Student: The starting design is a 91-residue minibinder against the conjugal transfer protein TrbB from Serratia plymuthica.

Binder: GKKVTLKEFLIILRLLTTQNIGYINNVINSLKMVIETLDEFIEAVKSGKETKKEREKYIYRLKNWLLAAKYGVKKFEFNMAKIKDLFERLQ

Target: MKHLGLIGLVLALMATSAHASTADEIAAIDAAKEKKQNEVATVKRNPVPFSLKNGITVDLNDYMFVVWIQQRCEACHRFNPIFKEYSQHLGIKVLPYTLDGGGDESFPNPIVPRPISEEKLNDPNYDGNEVTKFFGSGMPIASPTLFLVNVNTGLIYPVTQGLTGMDVVHDRIDLIITTDLTQEAVR

Co-folded model of the target and the binder:
Amino acid sequence: MKHLGLIGLVLALMATSAHASTADEIAAIDAAKEKKQNEVATVKRNPVPFSLKNGITVDLNDYMFVVWIQQRCEACHRFNPIFKEYSQHLGIKVLPYTLDGGGDESFPNPIVPRPISEEKLNDPNYDGNEVTKFFGSGMPIASPTLFLVNVNTGLIYPVTQGLTGMDVVHDRIDLIITTDLTQEAVR
Amino acid sequence: GKKVTLKEFLIILRLLTTQNIGYINNVINSLKMVIETLDEFIEAVKSGKETKKEREKYIYRLKNWLLAAKYGVKKFEFNMAKIKDLFERLQ
Repeated sequence: MKHLGLIGLVLALMATSAHASTADEIAAIDAAKEKKQNEVATVKRNPVPFSLKNGITVDLNDYMFVVWIQQRCEACHRFNPIFKEYSQHLGIKVLPYTLDGGGDESFPNPIVPRPISEEKLNDPNYDGNEVTKFFGSGMPIASPTLFLVNVNTGLIYPVTQGLTGMDVVHDRIDLIITTDLTQEAVR
Repeated sequence: GKKVTLKEFLIILRLLTTQNIGYINNVINSLKMVIETLDEFIEAVKSGKETKKEREKYIYRLKNWLLAAKYGVKKFEFNMAKIKDLFERLQ
């Protein structure tokens, strides 16, 4: 990786250049699921409770928001401050990405997706970059676009696209998490 | 290889075809980002504010979106090979 540091490489985060720290983080989330059964993680952390409409309380440490923005995006400038405040109120981690290389006052240093490796295009197992991982179902590439990620399974759920209110975001993550728990239980 | 039943064939073909719709949509969406980036670049040139550094940034962004489109094409081609193999495995 040629990006300026290996700092925050593991799960937390960062940023850019010929190695993408974020694709590595998503891959690390997938790998963590595979290791969860074999490892006693006694790391203490403060729970971040979130009460679902069905009466179940979940720990939002098991999730993160991923939000795709652009510097040249009027809807983002209206959405981002409200979404950031809502996310901080919930206590959920937020990972911002940029489609045009820039951010805004709410997210001044969004992650730039890794370039797609032309050499790897002939490998059938190559899954591209962060853009292809999040938008790979064929949904429009646009901003703002909000996803919820289960950090233990690596499953990515679309939440909203475009300027939306936090009441809509709240209702949708309730439904998504309720559904996600059902998939975990069936496993 | 292994032969498949008609039921398995229909399920797998539906899955691969659905994935191919997604890959083609990714090609279209990536090309739309090429056009969006071109429009920004053309505006920068018309305004007279395009520096050598800004030109290099736009070219880099354009190349990356074109590679994203090429990625979708490659995934589609791989799935078409899987579909060909699937037809040969039908019992």

How does the binder sit?

Tutor: The structures and the effects of mutations all come from computation, not measurement. Two helices meet the target. On helix 1, binder N25, N26 and N29 lie along the target loop from G136 to I141, M33 touches I141, and E36 and E40 reach target Q70 and R72. On helix 2, binder W65 rests against target L99, V131 and I141, while the face running from N64 to F78 follows the target from P115 to T132. Each variant is compared with the parent, the best design so far.

Student: What does Y60I do on helix 2?

Tutor: Predicted affinity is essentially unchanged, so the parent stays. The tyrosine only grazes target P115 and isoleucine finds no lasting partner, suggesting there is little to lose here.

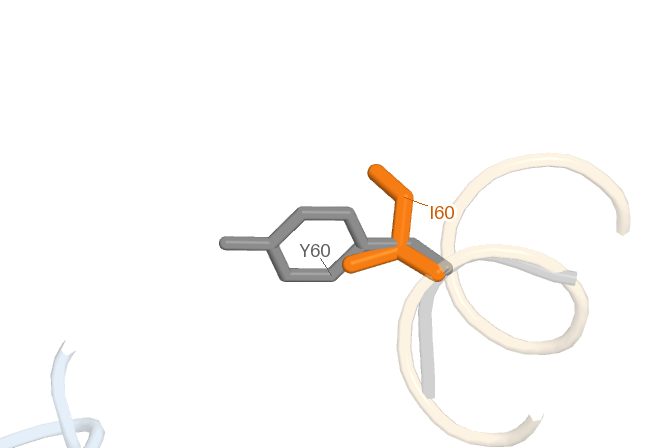
Y60I, with the old side chain gray and the new one orange; target residues, blue in close-ups, are too distant to appear here. Each close-up shows one of several predicted models, with close polar atoms joined by dashes; the text counts only contacts that most of the models share.

Student: And N29F on helix 1, with Y71Q and F78I on helix 2?

Tutor: This variant is predicted to bind far more weakly and is dropped. In the parent, N29 hydrogen-bonds to the backbone of target G138 and M139, Y71 nestles among target L121, Y126 to G128 and T132, and F78 covers target N122 to P124. Losing a polar anchor and both rings may be too much, but the variant cannot be placed reliably, so its contacts are unknown and no single mutation can be blamed.

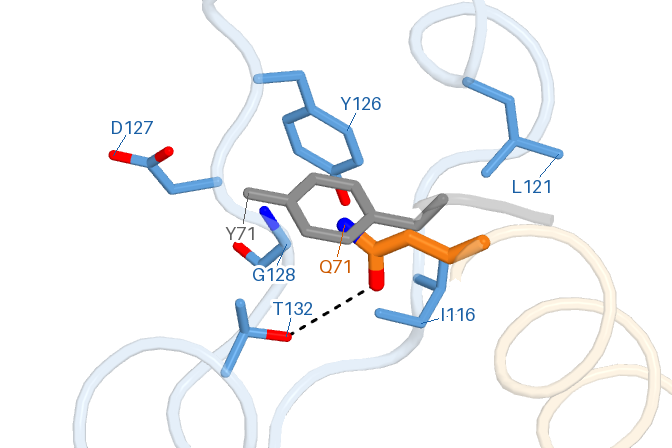
Y71Q, shown with target I116, L121, Y126, D127, G128 and T132.

Student: How about N26E, A68L and K74Y?

Tutor: They are expected to reduce affinity and are not kept. E26 still touches target G136 but loses asparagine's hydrogen bond to its backbone. On helix 2, L68 adds nonpolar contact with target I116 and V131, while Y74 lies against L121 and N122 without lysine's bond to N122. Binder K75 also loses its bonds to the backbone of target P124 and Y126. The added bulk may unsettle this polar network.

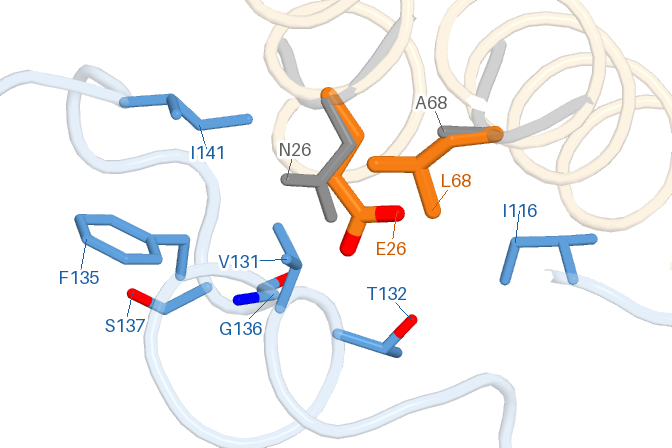
N26E and A68L, with target residues including I116, V131 and G136.

Student: What about R61N alone?

Tutor: Modelled binding holds level, and the parent stands. On helix 2, arginine leans on target D100, whereas asparagine hydrogen-bonds to its backbone. Binder N26 meanwhile loses its bond to target G136, possibly offsetting that gain.

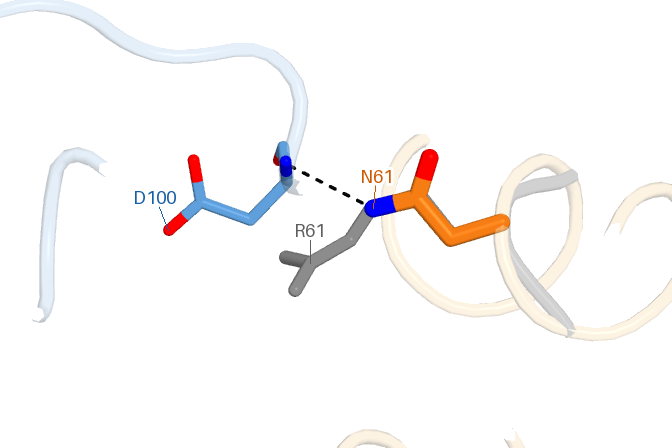
R61N beside target D100.

Student: What happens with Y60F?

Tutor: No real change in affinity is predicted, so Y60 stays. Without the hydroxyl, the ring settles against target P115, and binder N64 gains a hydrogen bond to the backbone of target I116. Extra contacts need not make a better design.

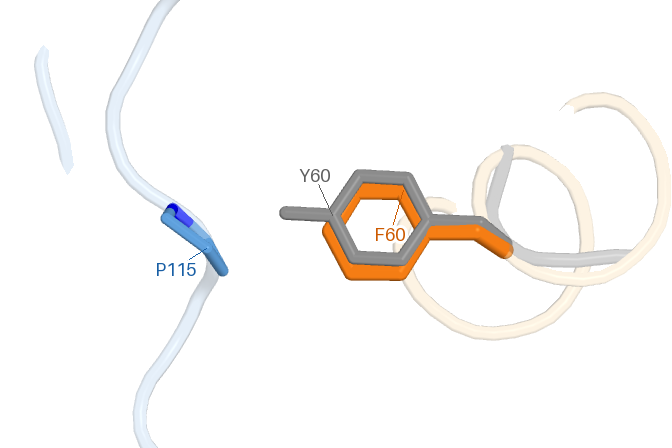
Y60F beside target P115.

Student: And N26Q, E40D and Y71F together?

Tutor: They are expected to leave affinity about where it was, and none is adopted. Q26 touches target T132 instead of G136. D40 keeps the salt bridge to target R72 and no longer sits close to the negative D100, while binder E36 also pairs with R72. F71 preserves the ring's packing but loses the bond to the backbone of target D127, suggesting that the hydroxyl is dispensable.

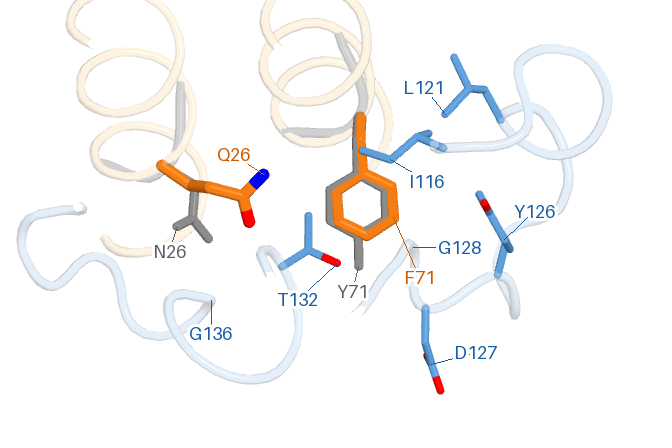
Y71F and N26Q, with target residues including L121, D127, T132 and G136.

Student: What comes of E36D, R61Y and Y71V?

Tutor: The variant is predicted to bind about as tightly as the parent, which stays. The shorter D36 loses the hydrogen bond to target Q70, and V71 reaches only target I116 and T132. Y61, however, spreads over target L99, D100 and G101 and bonds to the G101 backbone. Gains and losses may cancel, so this doesn't show that valine alone is harmless.

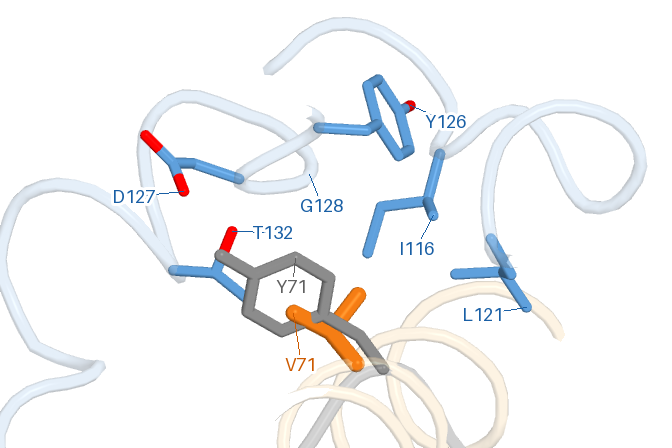
Y71V, shown with target I116, L121, Y126, D127, G128 and T132.

Student: How does Y60W fare?

Tutor: It makes no appreciable difference to predicted binding and is set aside. The larger ring meets target V112 instead of brushing P115. With isoleucine, phenylalanine and tryptophan all tolerated, position 60 looks peripheral.

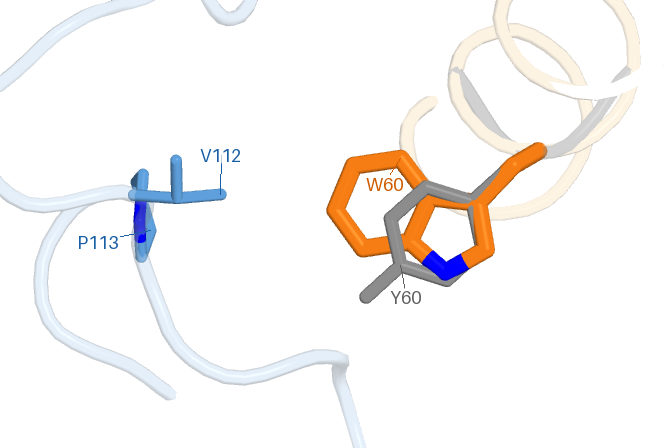
Y60W near target V112 and P113.

Student: What about N29S, E36Q and R61Q?

Tutor: Computed affinity stays about the same, and the parent is retained. S29 bonds to the backbone of target I141 in place of G138 and M139, so another small polar residue seems able to hold this loop. Q36 only skims target Q70 and R72, while Q61 adds a bond to the backbone of target D100. Binder N26 shifts its bond from target G136 to F135, and binder M33 loses contact with I141.

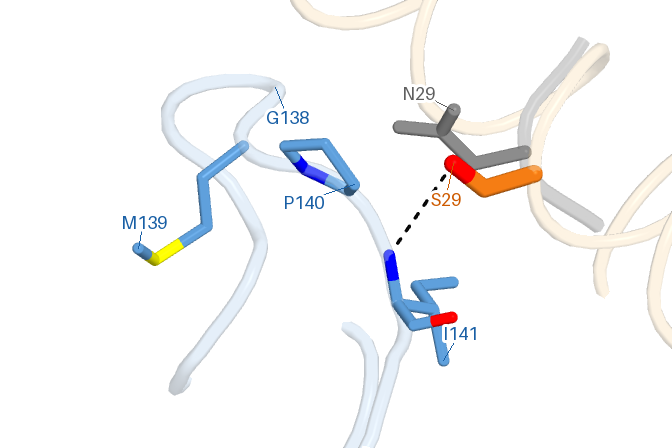
N29S beside target G138, M139, P140 and I141.

Student: And N26R, M33F and L67A?

Tutor: This combination is predicted to bind more weakly and is discarded. R26 keeps the bond to target G136 and adds contact with T132 and I141, while F33 extends to target Q70 and L99. On helix 2, A67 still meets target I116 and E118, though with less nonpolar surface than leucine. Binder N25 and N29 both lose their hold on target G138. Either that loosening or the smaller residue at 67 could be responsible.

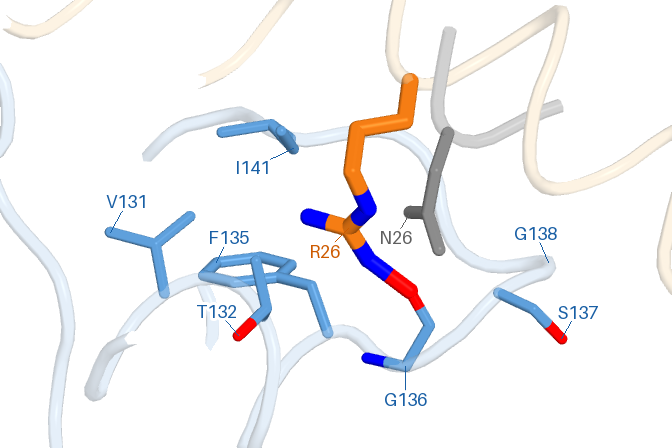
N26R, with target residues including T132, G136, G138 and I141.

Student: What does E36N do by itself?

Tutor: It is neutral for predicted affinity, so E36 remains. Glutamate hydrogen-bonds to target Q70, whereas asparagine makes no persistent contact. That bond probably contributes little, as is common when water can replace a polar partner.

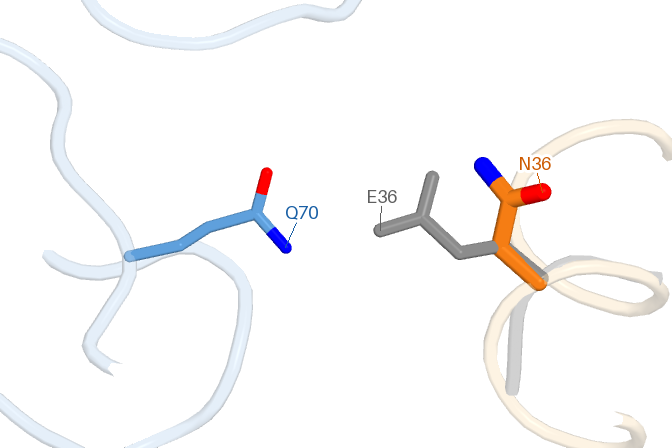
E36N, shown with target Q70.

Student: And K70T, on helix 2?

Tutor: Expected affinity hardly moves, and the parent is still the starting design. Threonine keeps the contact with target L121 but gives up the salt bridge to E118, so that charge pair appears optional.

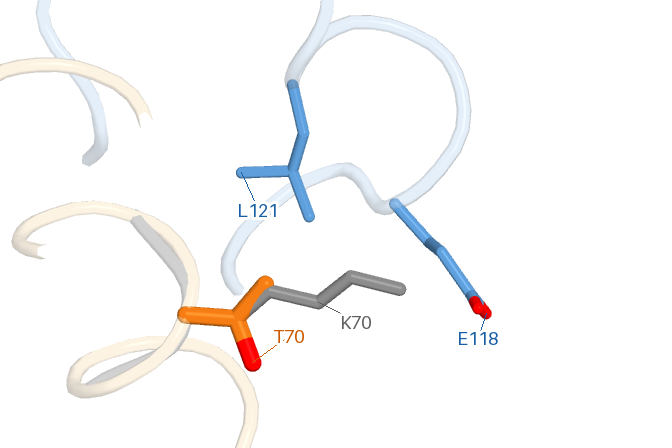
K70T, shown with target E118 and L121.

Student: What happens with N64Q?

Tutor: It is expected to enhance affinity, and this variant becomes the parent. Glutamine still lies against target P115 and, being one methylene longer, hydrogen-bonds to the I116 backbone. Asparagine makes that bond in some earlier variants without an overall benefit, so glutamine may offer better geometry, though the contacts alone don't settle it. The gain comes even though binder N26 and Y71 lose their bonds to target G136 and D127.

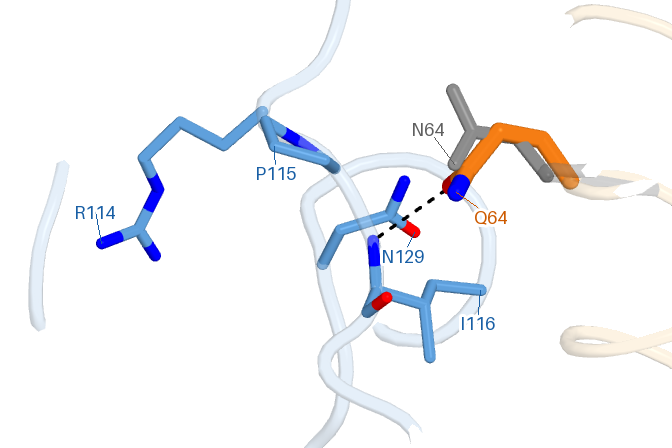
N64Q among target R114, P115, I116 and N129.

Student: On that parent, what about E36R, Q64W and F78Y?

Tutor: Weaker binding is predicted, so the parent keeps Q64 and takes none of these. R36 still bonds to target Q70, and Y78 adds bonds to the backbone of target L121 and N122. W64 covers target P113 to P115 and V131 but forfeits the bond to I116. A bulky ring may suit that backbone less well than an amide, although the charge reversal near target R72 could also matter.

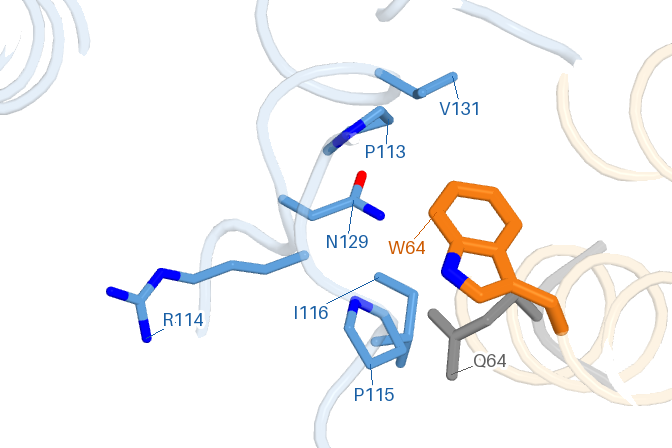
Q64W among target P113, R114, P115, I116, N129 and V131.

Student: And T18E, Y23F and N26F, all on helix 1?

Tutor: This variant is predicted to bind more tightly, and all three mutations are carried forward. Position 18 has no stable target contact before or after, and either ring at 23 only brushes target G136. Where N26 touches just G136, F26 fits among target V131, T132, F135, G136 and I141. Covering that largely nonpolar patch is the likeliest explanation, since glutamate, glutamine and arginine each reach less of it, but no variant isolates N26F.

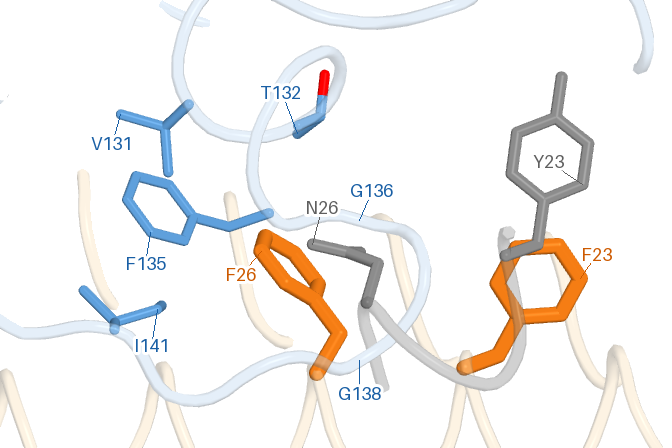
N26F and Y23F, with target V131, T132, F135, G136, G138 and I141.

Student: Which design is best overall?

Tutor: The one carrying T18E, Y23F, N26F and N64Q. It is predicted to bind far more tightly than the starting design, and its interface is modelled with confidence.

Its sequence: GKKVTLKEFLIILRLLTEQNIGFINFVINSLKMVIETLDEFIEAVKSGKETKKEREKYIYRLKQWLLAAKYGVKKFEFNMAKIKDLFERLQ

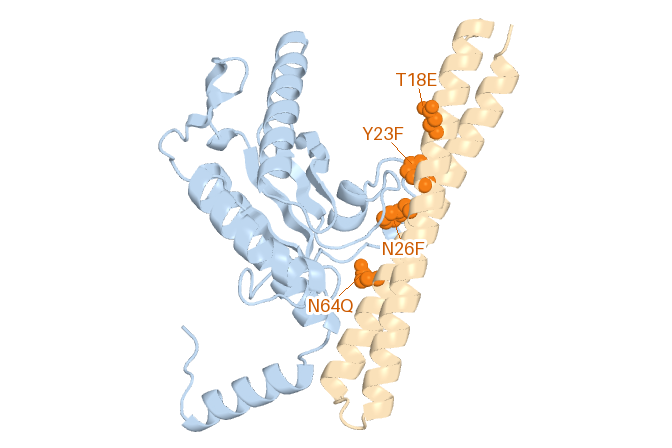
The whole final complex, with the target pale blue, the binder pale orange and the side chains that differ from the start as orange spheres.

Student: So what does this target want from a binder?

Tutor: The predictions favor nonpolar cover around target V131 and I141, combined with hydrogen bonds to the target's loop backbones. On the binder, that means phenylalanine at 26 alongside M33 and W65, although W65 is never varied. It also means glutamine at 64 for the backbone of target I116, the only gain traced to a single mutation, and a small polar residue at 29. Binder L67, Y71, K74, K75 and F78 complete the interface with packing and hydrogen bonds along helix 2.

Binder positions 36, 60, 61 and 70 tolerate the single mutations tried but gain nothing from them. The predictions disfavor combinations that add bulk while sacrificing backbone bonds from 29, 64 or 75, and above all the joint replacement of N29 with a large nonpolar residue and of Y71 and F78 with nonaromatic ones.